User: The target is a winged helix-turn-helix transcriptional regulator from the Asgard group.

Target sequence: MIDPLNRKIVNILLEDSRTPYVTIAEKINRSESTVRQRISKLLEKGIIEKYTIQIDPAALGYNSVAYIGLNVESPKLLKVLRDLKKVEGIVTISTTTGDYMILCEIWAEDGVHLTKISEKIEEIDGVLEIRPSMILDKYYL

Starting minibinder sequence: SGRDARTIRQARQLAEEHMQLFLRRAAGVEGKAAWDIAIAVHEGFDALLEEKLKEVETPEAAETLYVIENRLLRDMVKRIRQ

Predicted structure:
Amino acid sequence: MIDPLNRKIVNILLEDSRTPYVTIAEKINRSESTVRQRISKLLEKGIIEKYTIQIDPAALGYNSVAYIGLNVESPKLLKVLRDLKKVEGIVTISTTTGDYMILCEIWAEDGVHLTKISEKIEEIDGVLEIRPSMILDKYYL
Amino acid sequence: SGRDARTIRQARQLAEEHMQLFLRRAAGVEGKAAWDIAIAVHEGFDALLEEKLKEVETPEAAETLYVIENRLLRDMVKRIRQ
């Protein structure tokens, strides 16, 4: 479990990862040196996994974005996960409970490309069914 | 339920045993071969988990068993990537 001071630092970075260390230090009433040391350790321990950006997929030419839910033969779950990592266009893979065992987010150039990606996924040994859901919009809160 | 708590403990023990089996078999092994070992270990664990799923009385316990399985998978995958 993350300690309270590190939790405050992480919450500030979750809102804006470019927040200067001096600003973080002011917000938590600590030295900049303390902030720098704690962030360095969070990165070293893999608690902060990486810095990245959120972007509009259409700006990169991805005009068809979808979630694809998968049900798979239970013993083949890990094999399917391995094979899904090879499919171009999948941007996230999650295992889930509920109606599906795997949920993928797909960024495709257009509907034809999305269909081709879906067909590749459906052909993976162990995949029993897929259910595409077009993403109409995402709301970041 | 006492049955659910016992079944969950047994599933955790099985997962730990299968993680140890994976670590022994995958020692010094990388890439596709390490994936093949992890897949085989998971197949064996999944068969045992199906039996435990029949024993649980509540949906919450069943969900816990799936969480245990997914933790085993995640831990094996992390080891392969290192």

Expert: Every binding verdict here is a prediction drawn from a modelled interface, with structures and outcomes alike computed rather than measured.

User: The first trial is L73→V, in binder helix 3, where leucine rests against target L77 and L78. Is the predicted effect on affinity positive, negative, or null?

Expert: Null, so the starting design remains the parent. Valine only grazes target L77, L78 and L81, which suggests that this hydrophobic patch tolerates somewhat looser packing.

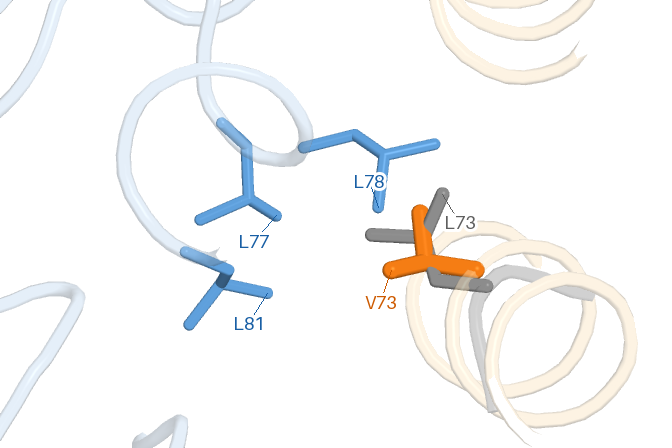
L73→V beside target L77, L78 and L81, with the old side chain gray, the new one orange and target residues blue. Dashes in these pictures mark polar contacts in a single prediction; the text goes by what most predictions agree on, which may be fewer bonds.

User: Binder M76, in helix 3, lightly touches target L78. Is the M76→R variant predicted to be the better binder?

Expert: No, predicted far worse. It has no reliable docked position, possibly because arginine brings a charge to a hydrophobic surface.

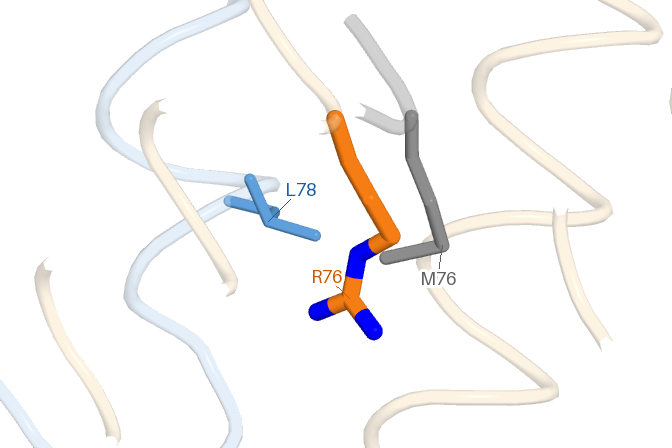
M76→R beside target L78.

User: Binder W35, in helix 2, lies against target L78 and R82. Assess whether W35→Q damages binding.

Expert: It does; predicted binding suffers greatly, and the binder's placement becomes uncertain. Glutamine probably cannot replace the broad ring surface that tryptophan offers both residues.

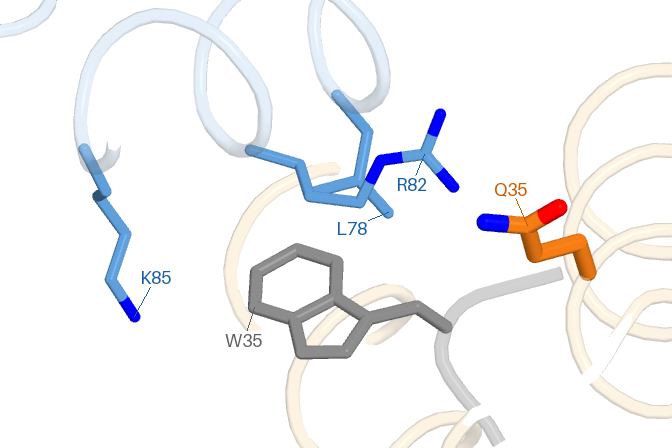
W35→Q overlaid on the parent's pose, with target L78, R82 and K85.

User: Binder E43, in helix 2, contacts target P75. What is the effect of E43→D on affinity?

Expert: Strongly negative in the prediction, with no dependable pose. The charge is unchanged, so shorter reach or aspartate's poorer fit in helices may be responsible.

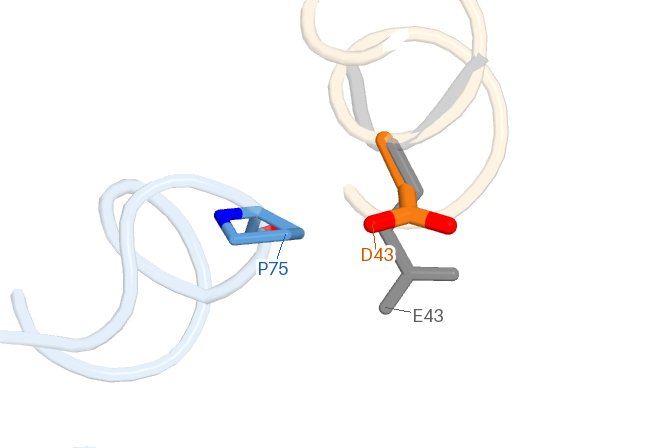
E43→D overlaid on the parent's pose, with target P75.

User: Binder E63, in helix 3, sits against target T97. Is E63→H predicted to bind better?

Expert: No, predicted comparable, and the parent stays. Histidine just brushes T97, and binder H42 loses its hydrogen bond to the target P75 backbone. Neither contact appears essential.

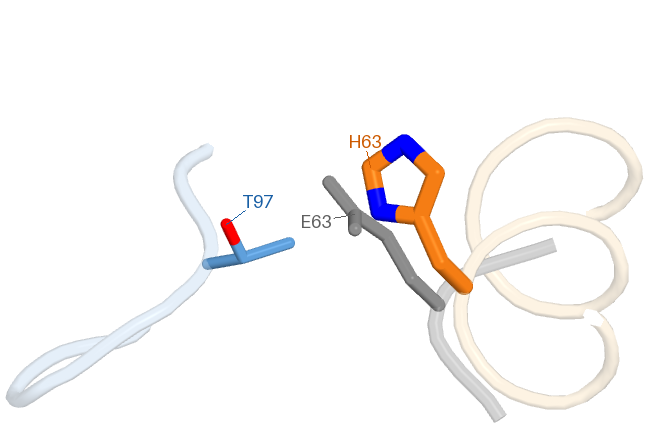
E63→H beside target T97.

User: Binder D46, in helix 2, hydrogen-bonds to target S74 and packs against S74 and P75. Assess whether D46→G damages binding.

Expert: It does; predicted binding suffers. The model finds no convincing arrangement. Glycine removes the side chain that met the target loop and may also loosen the helix.

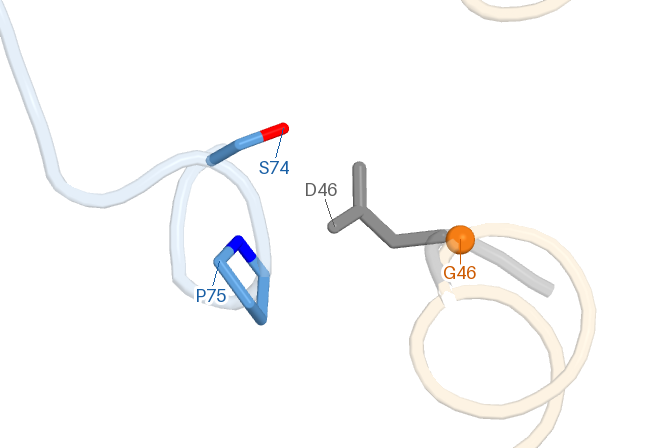
D46→G beside target S74 and P75.

User: D46→E lengthens that same side chain facing target S74 and P75. Is the effect positive, negative, or null?

Expert: Negative for predicted affinity, and the docking is uncertain. Keeping the charge is not enough, so the side chain's shape probably matters.

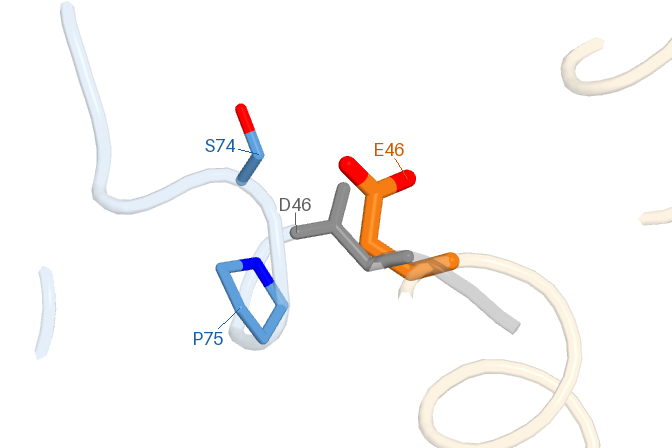
D46→E beside target S74 and P75.

User: E43→Q removes the charge from the binder glutamate that contacts target P75. Is this variant predicted to be the better binder?

Expert: No, predicted comparable, so it is not kept. Glutamine still meets P75, though binder H42 loses its hydrogen bond to that residue's backbone. Taken with E43→D, this suggests that length matters more than charge here.

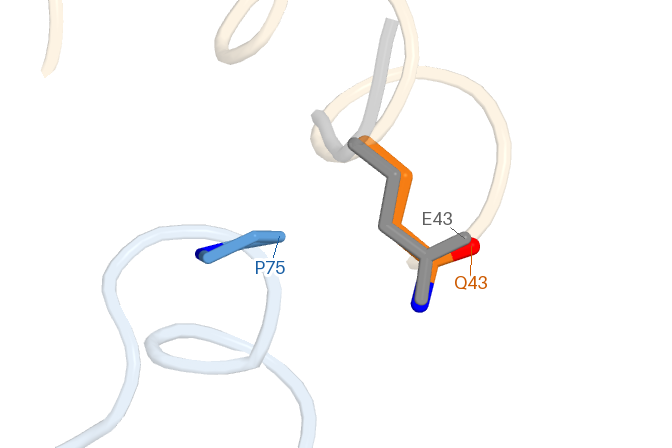
E43→Q beside target P75.

User: In binder helix 2, A38 grazes target L78 and E50 grazes target S74. Assess whether A38→Y/E50→H damages binding.

Expert: It does; predicted binding suffers badly. No trustworthy pose emerges. Tyrosine may crowd the space around the small alanine, but the effects of the two substitutions cannot be separated.

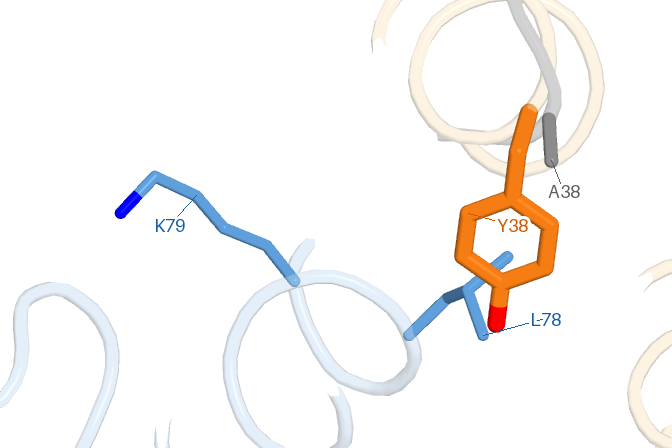
A38→Y overlaid on the parent's pose, with target L78 and K79.

User: D46→M replaces the binder aspartate that bonds to target S74 and touches P75. Is the predicted effect positive, negative, or null?

Expert: Negative. The binder is not placed with confidence, so contacts cannot explain the result. Perhaps flexible methionine, like glutamate, settles poorly against this loop.

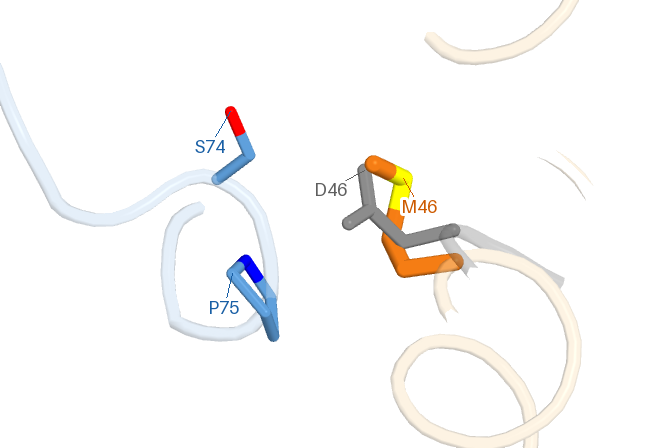
D46→M beside target S74 and P75.

User: Binder I39, in helix 2, nestles against target L78, K79 and R82, while binder N70, in helix 3, hydrogen-bonds to target T95. Is I39→M/N70→W predicted to bind better?

Expert: No, predicted far worse, with no settled binding position. Losing isoleucine's branched shape, adding a bulky tryptophan, or both could spoil the fit.

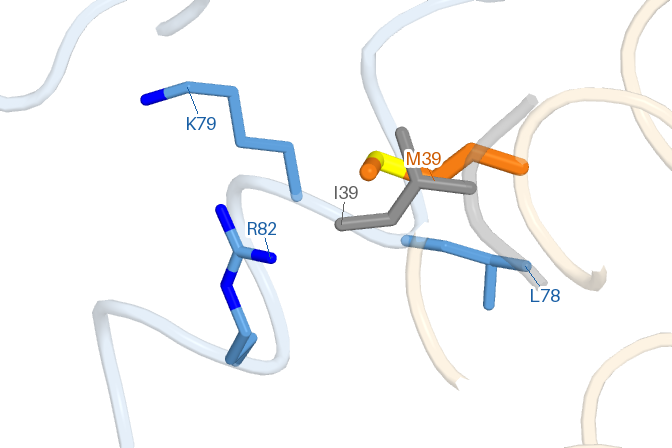
I39→M beside target L78, K79 and R82.

User: D46→F puts an aromatic ring in place of the binder aspartate contacting target S74 and P75. Assess whether it damages binding.

Expert: It doesn't; predicted binding improves, and this variant becomes the parent. Phenylalanine lies against S74 and P75 without the hydrogen bond. Elsewhere, binder H42 loses its bond to the target P75 backbone and its packing with target L77, and binder E43 no longer packs against P75. A rigid ring against proline may outweigh those losses, offering a fit that methionine cannot.

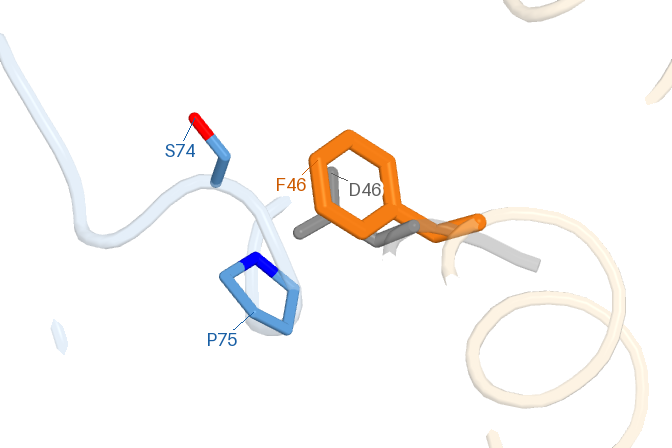
D46→F beside target S74 and P75.

User: In this parent, binder L73 still rests on target L77 and L78. Is the effect of L73→F positive, negative, or null?

Expert: Strongly negative for predicted affinity, and the pose is unreliable. Since the smaller valine is tolerated, phenylalanine is probably too bulky for this space.

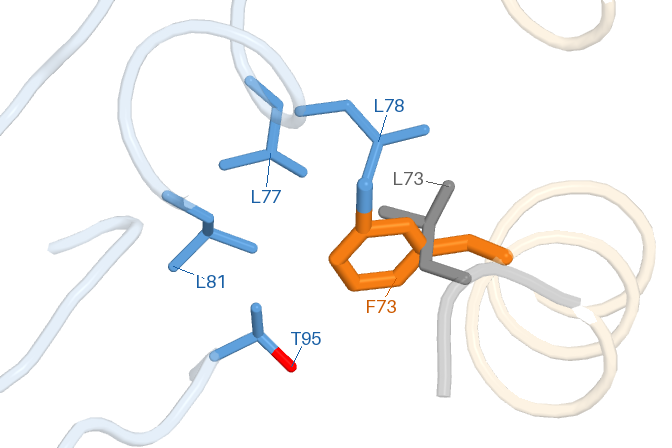
L73→F beside target L77, L78, L81 and T95.

User: Binder W35 covers target L78 and R82, and binder F46 meets target S74 and P75. Is W35→Y/F46→L predicted to be the better binder?

Expert: No, predicted far worse, without a credible docked arrangement. Both substitutions shrink a packing surface. W35→Q makes the lost tryptophan a plausible cause, but this pair does not isolate it.

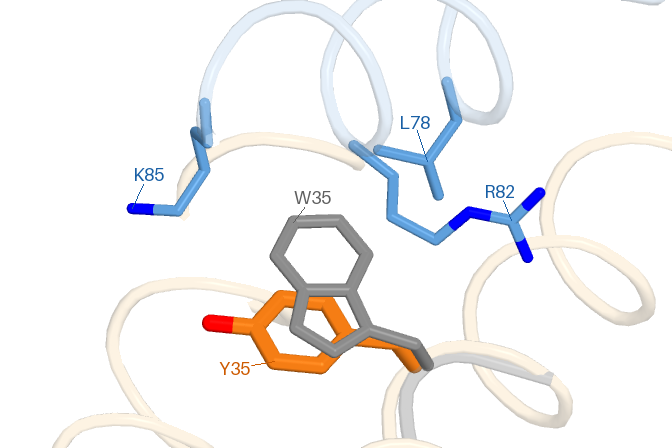
W35→Y overlaid on the parent's pose, with target L78, R82 and K85.

User: In binder helix 3, E69 brushes target L77, and L73 contacts target L77 and L78. Assess whether E69→D/L73→F damages binding.

Expert: It does; predicted binding suffers severely, and the placement is uncertain. L73→F alone is similarly harmful and could account for this, leaving the effect of E69→D unknown.

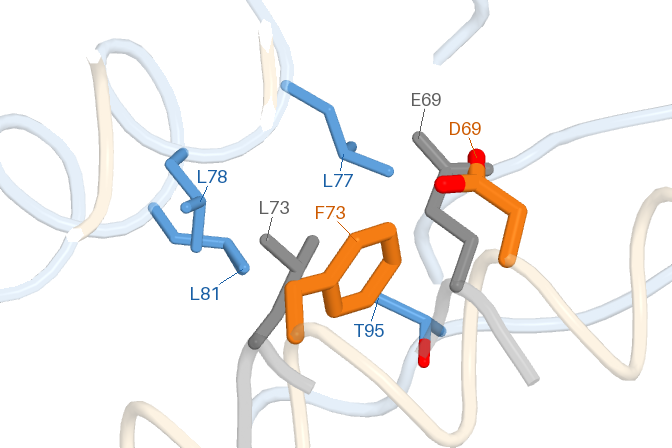
E69→D/L73→F beside target L77, L78, L81 and T95.

User: Binder R81, in helix 3, sits near target K85, which is also positively charged. What is the effect of R81→D on affinity?

Expert: Strongly positive in the prediction. This variant becomes the parent, carrying both F46 and D81. Aspartate forms a salt bridge with K85, so the gain likely comes from turning repulsion into attraction.

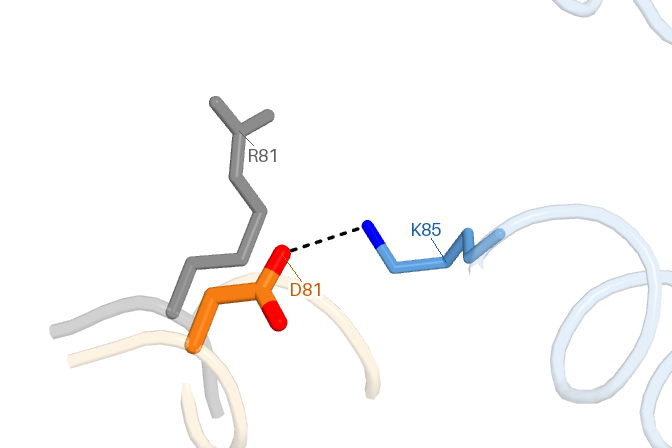
R81→D beside target K85.

User: Binder F46 lies against target S74 and P75, and binder N70 hydrogen-bonds to target T95. Is F46→N/N70→L predicted to bind better?

Expert: Yes, predicted better, and both substitutions join D81 in the parent. N46 hydrogen-bonds to S74 while touching S74 and P75, and L70 rests against T95. Binder E63 gains a hydrogen bond to target T97, while binder Y66 bonds to the target T96 backbone and packs against T97.

Leucine may seat helix 3 better along the target strand, and asparagine may suit the loop by being compact and neutral. Neither can be credited alone.

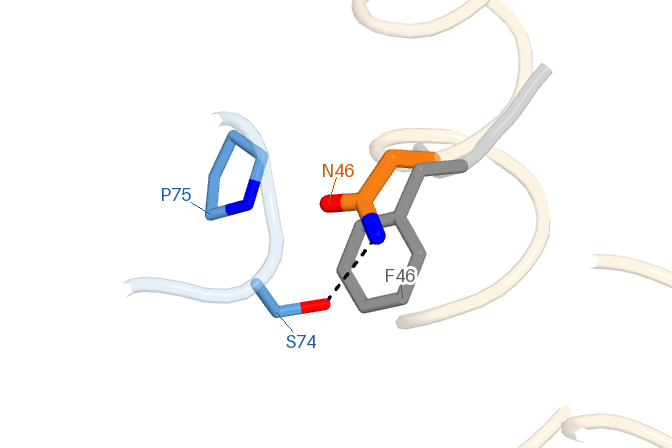
F46→N beside target S74 and P75.

User: Binder A38, in helix 2, makes only glancing contact with target L78. Assess whether A38→F damages binding.

Expert: It does; predicted binding suffers greatly, so the parent stays. There is no reliable pose. As with the pair containing A38→Y, a large ring may simply lack room.

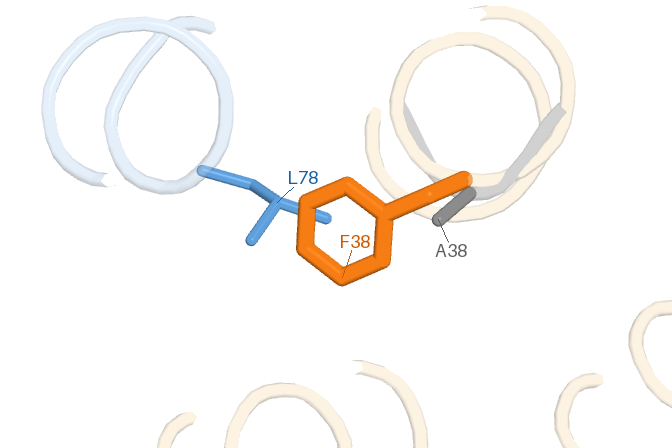
A38→F overlaid on the parent's pose, with target L78.

User: Which design ranks best overall?

Expert: The one carrying D46→N/N70→L/R81→D. It is predicted to bind far better than the start, and its interface is modelled with confidence.

Its sequence: SGRDARTIRQARQLAEEHMQLFLRRAAGVEGKAAWDIAIAVHEGFNALLEEKLKEVETPEAAETLYVIELRLLRDMVKRIDQ

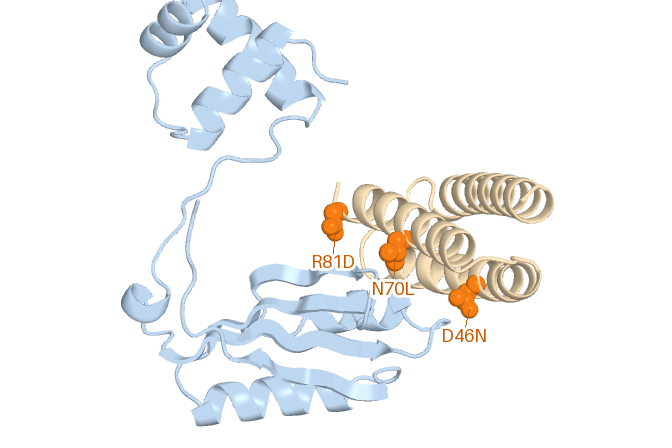
The whole final complex, with the target pale blue, the binder pale orange and the side chains of D46→N/N70→L/R81→D as orange spheres.

User: What does this target want from a binder?

Expert: The predictions favor closely fitted hydrophobic packing around target L77 and L78, supplied by binder W35, I39 and L73 with help from H42. They favor keeping tryptophan at binder position 35 and a modest aliphatic side chain at 73. Acidic residues suit the neighboring positive charges, with binder D36 pairing with target R82 and binder D81 with target K85.

At the target's S74 and P75 loop, binder position 46 does best with phenylalanine, or with asparagine when leucine occupies 70. Position 43 accepts glutamate or glutamine, and binder E50 adds a hydrogen bond to S74. Along target T95 to T97, the favored design combines packing by binder L70 with hydrogen bonds from E63 and Y66.

On the binder, the predictions argue against aromatic rings at 38 or 73, arginine at 76 or 81, glutamine at 35, aspartate at 43, and glycine, glutamate or methionine at 46.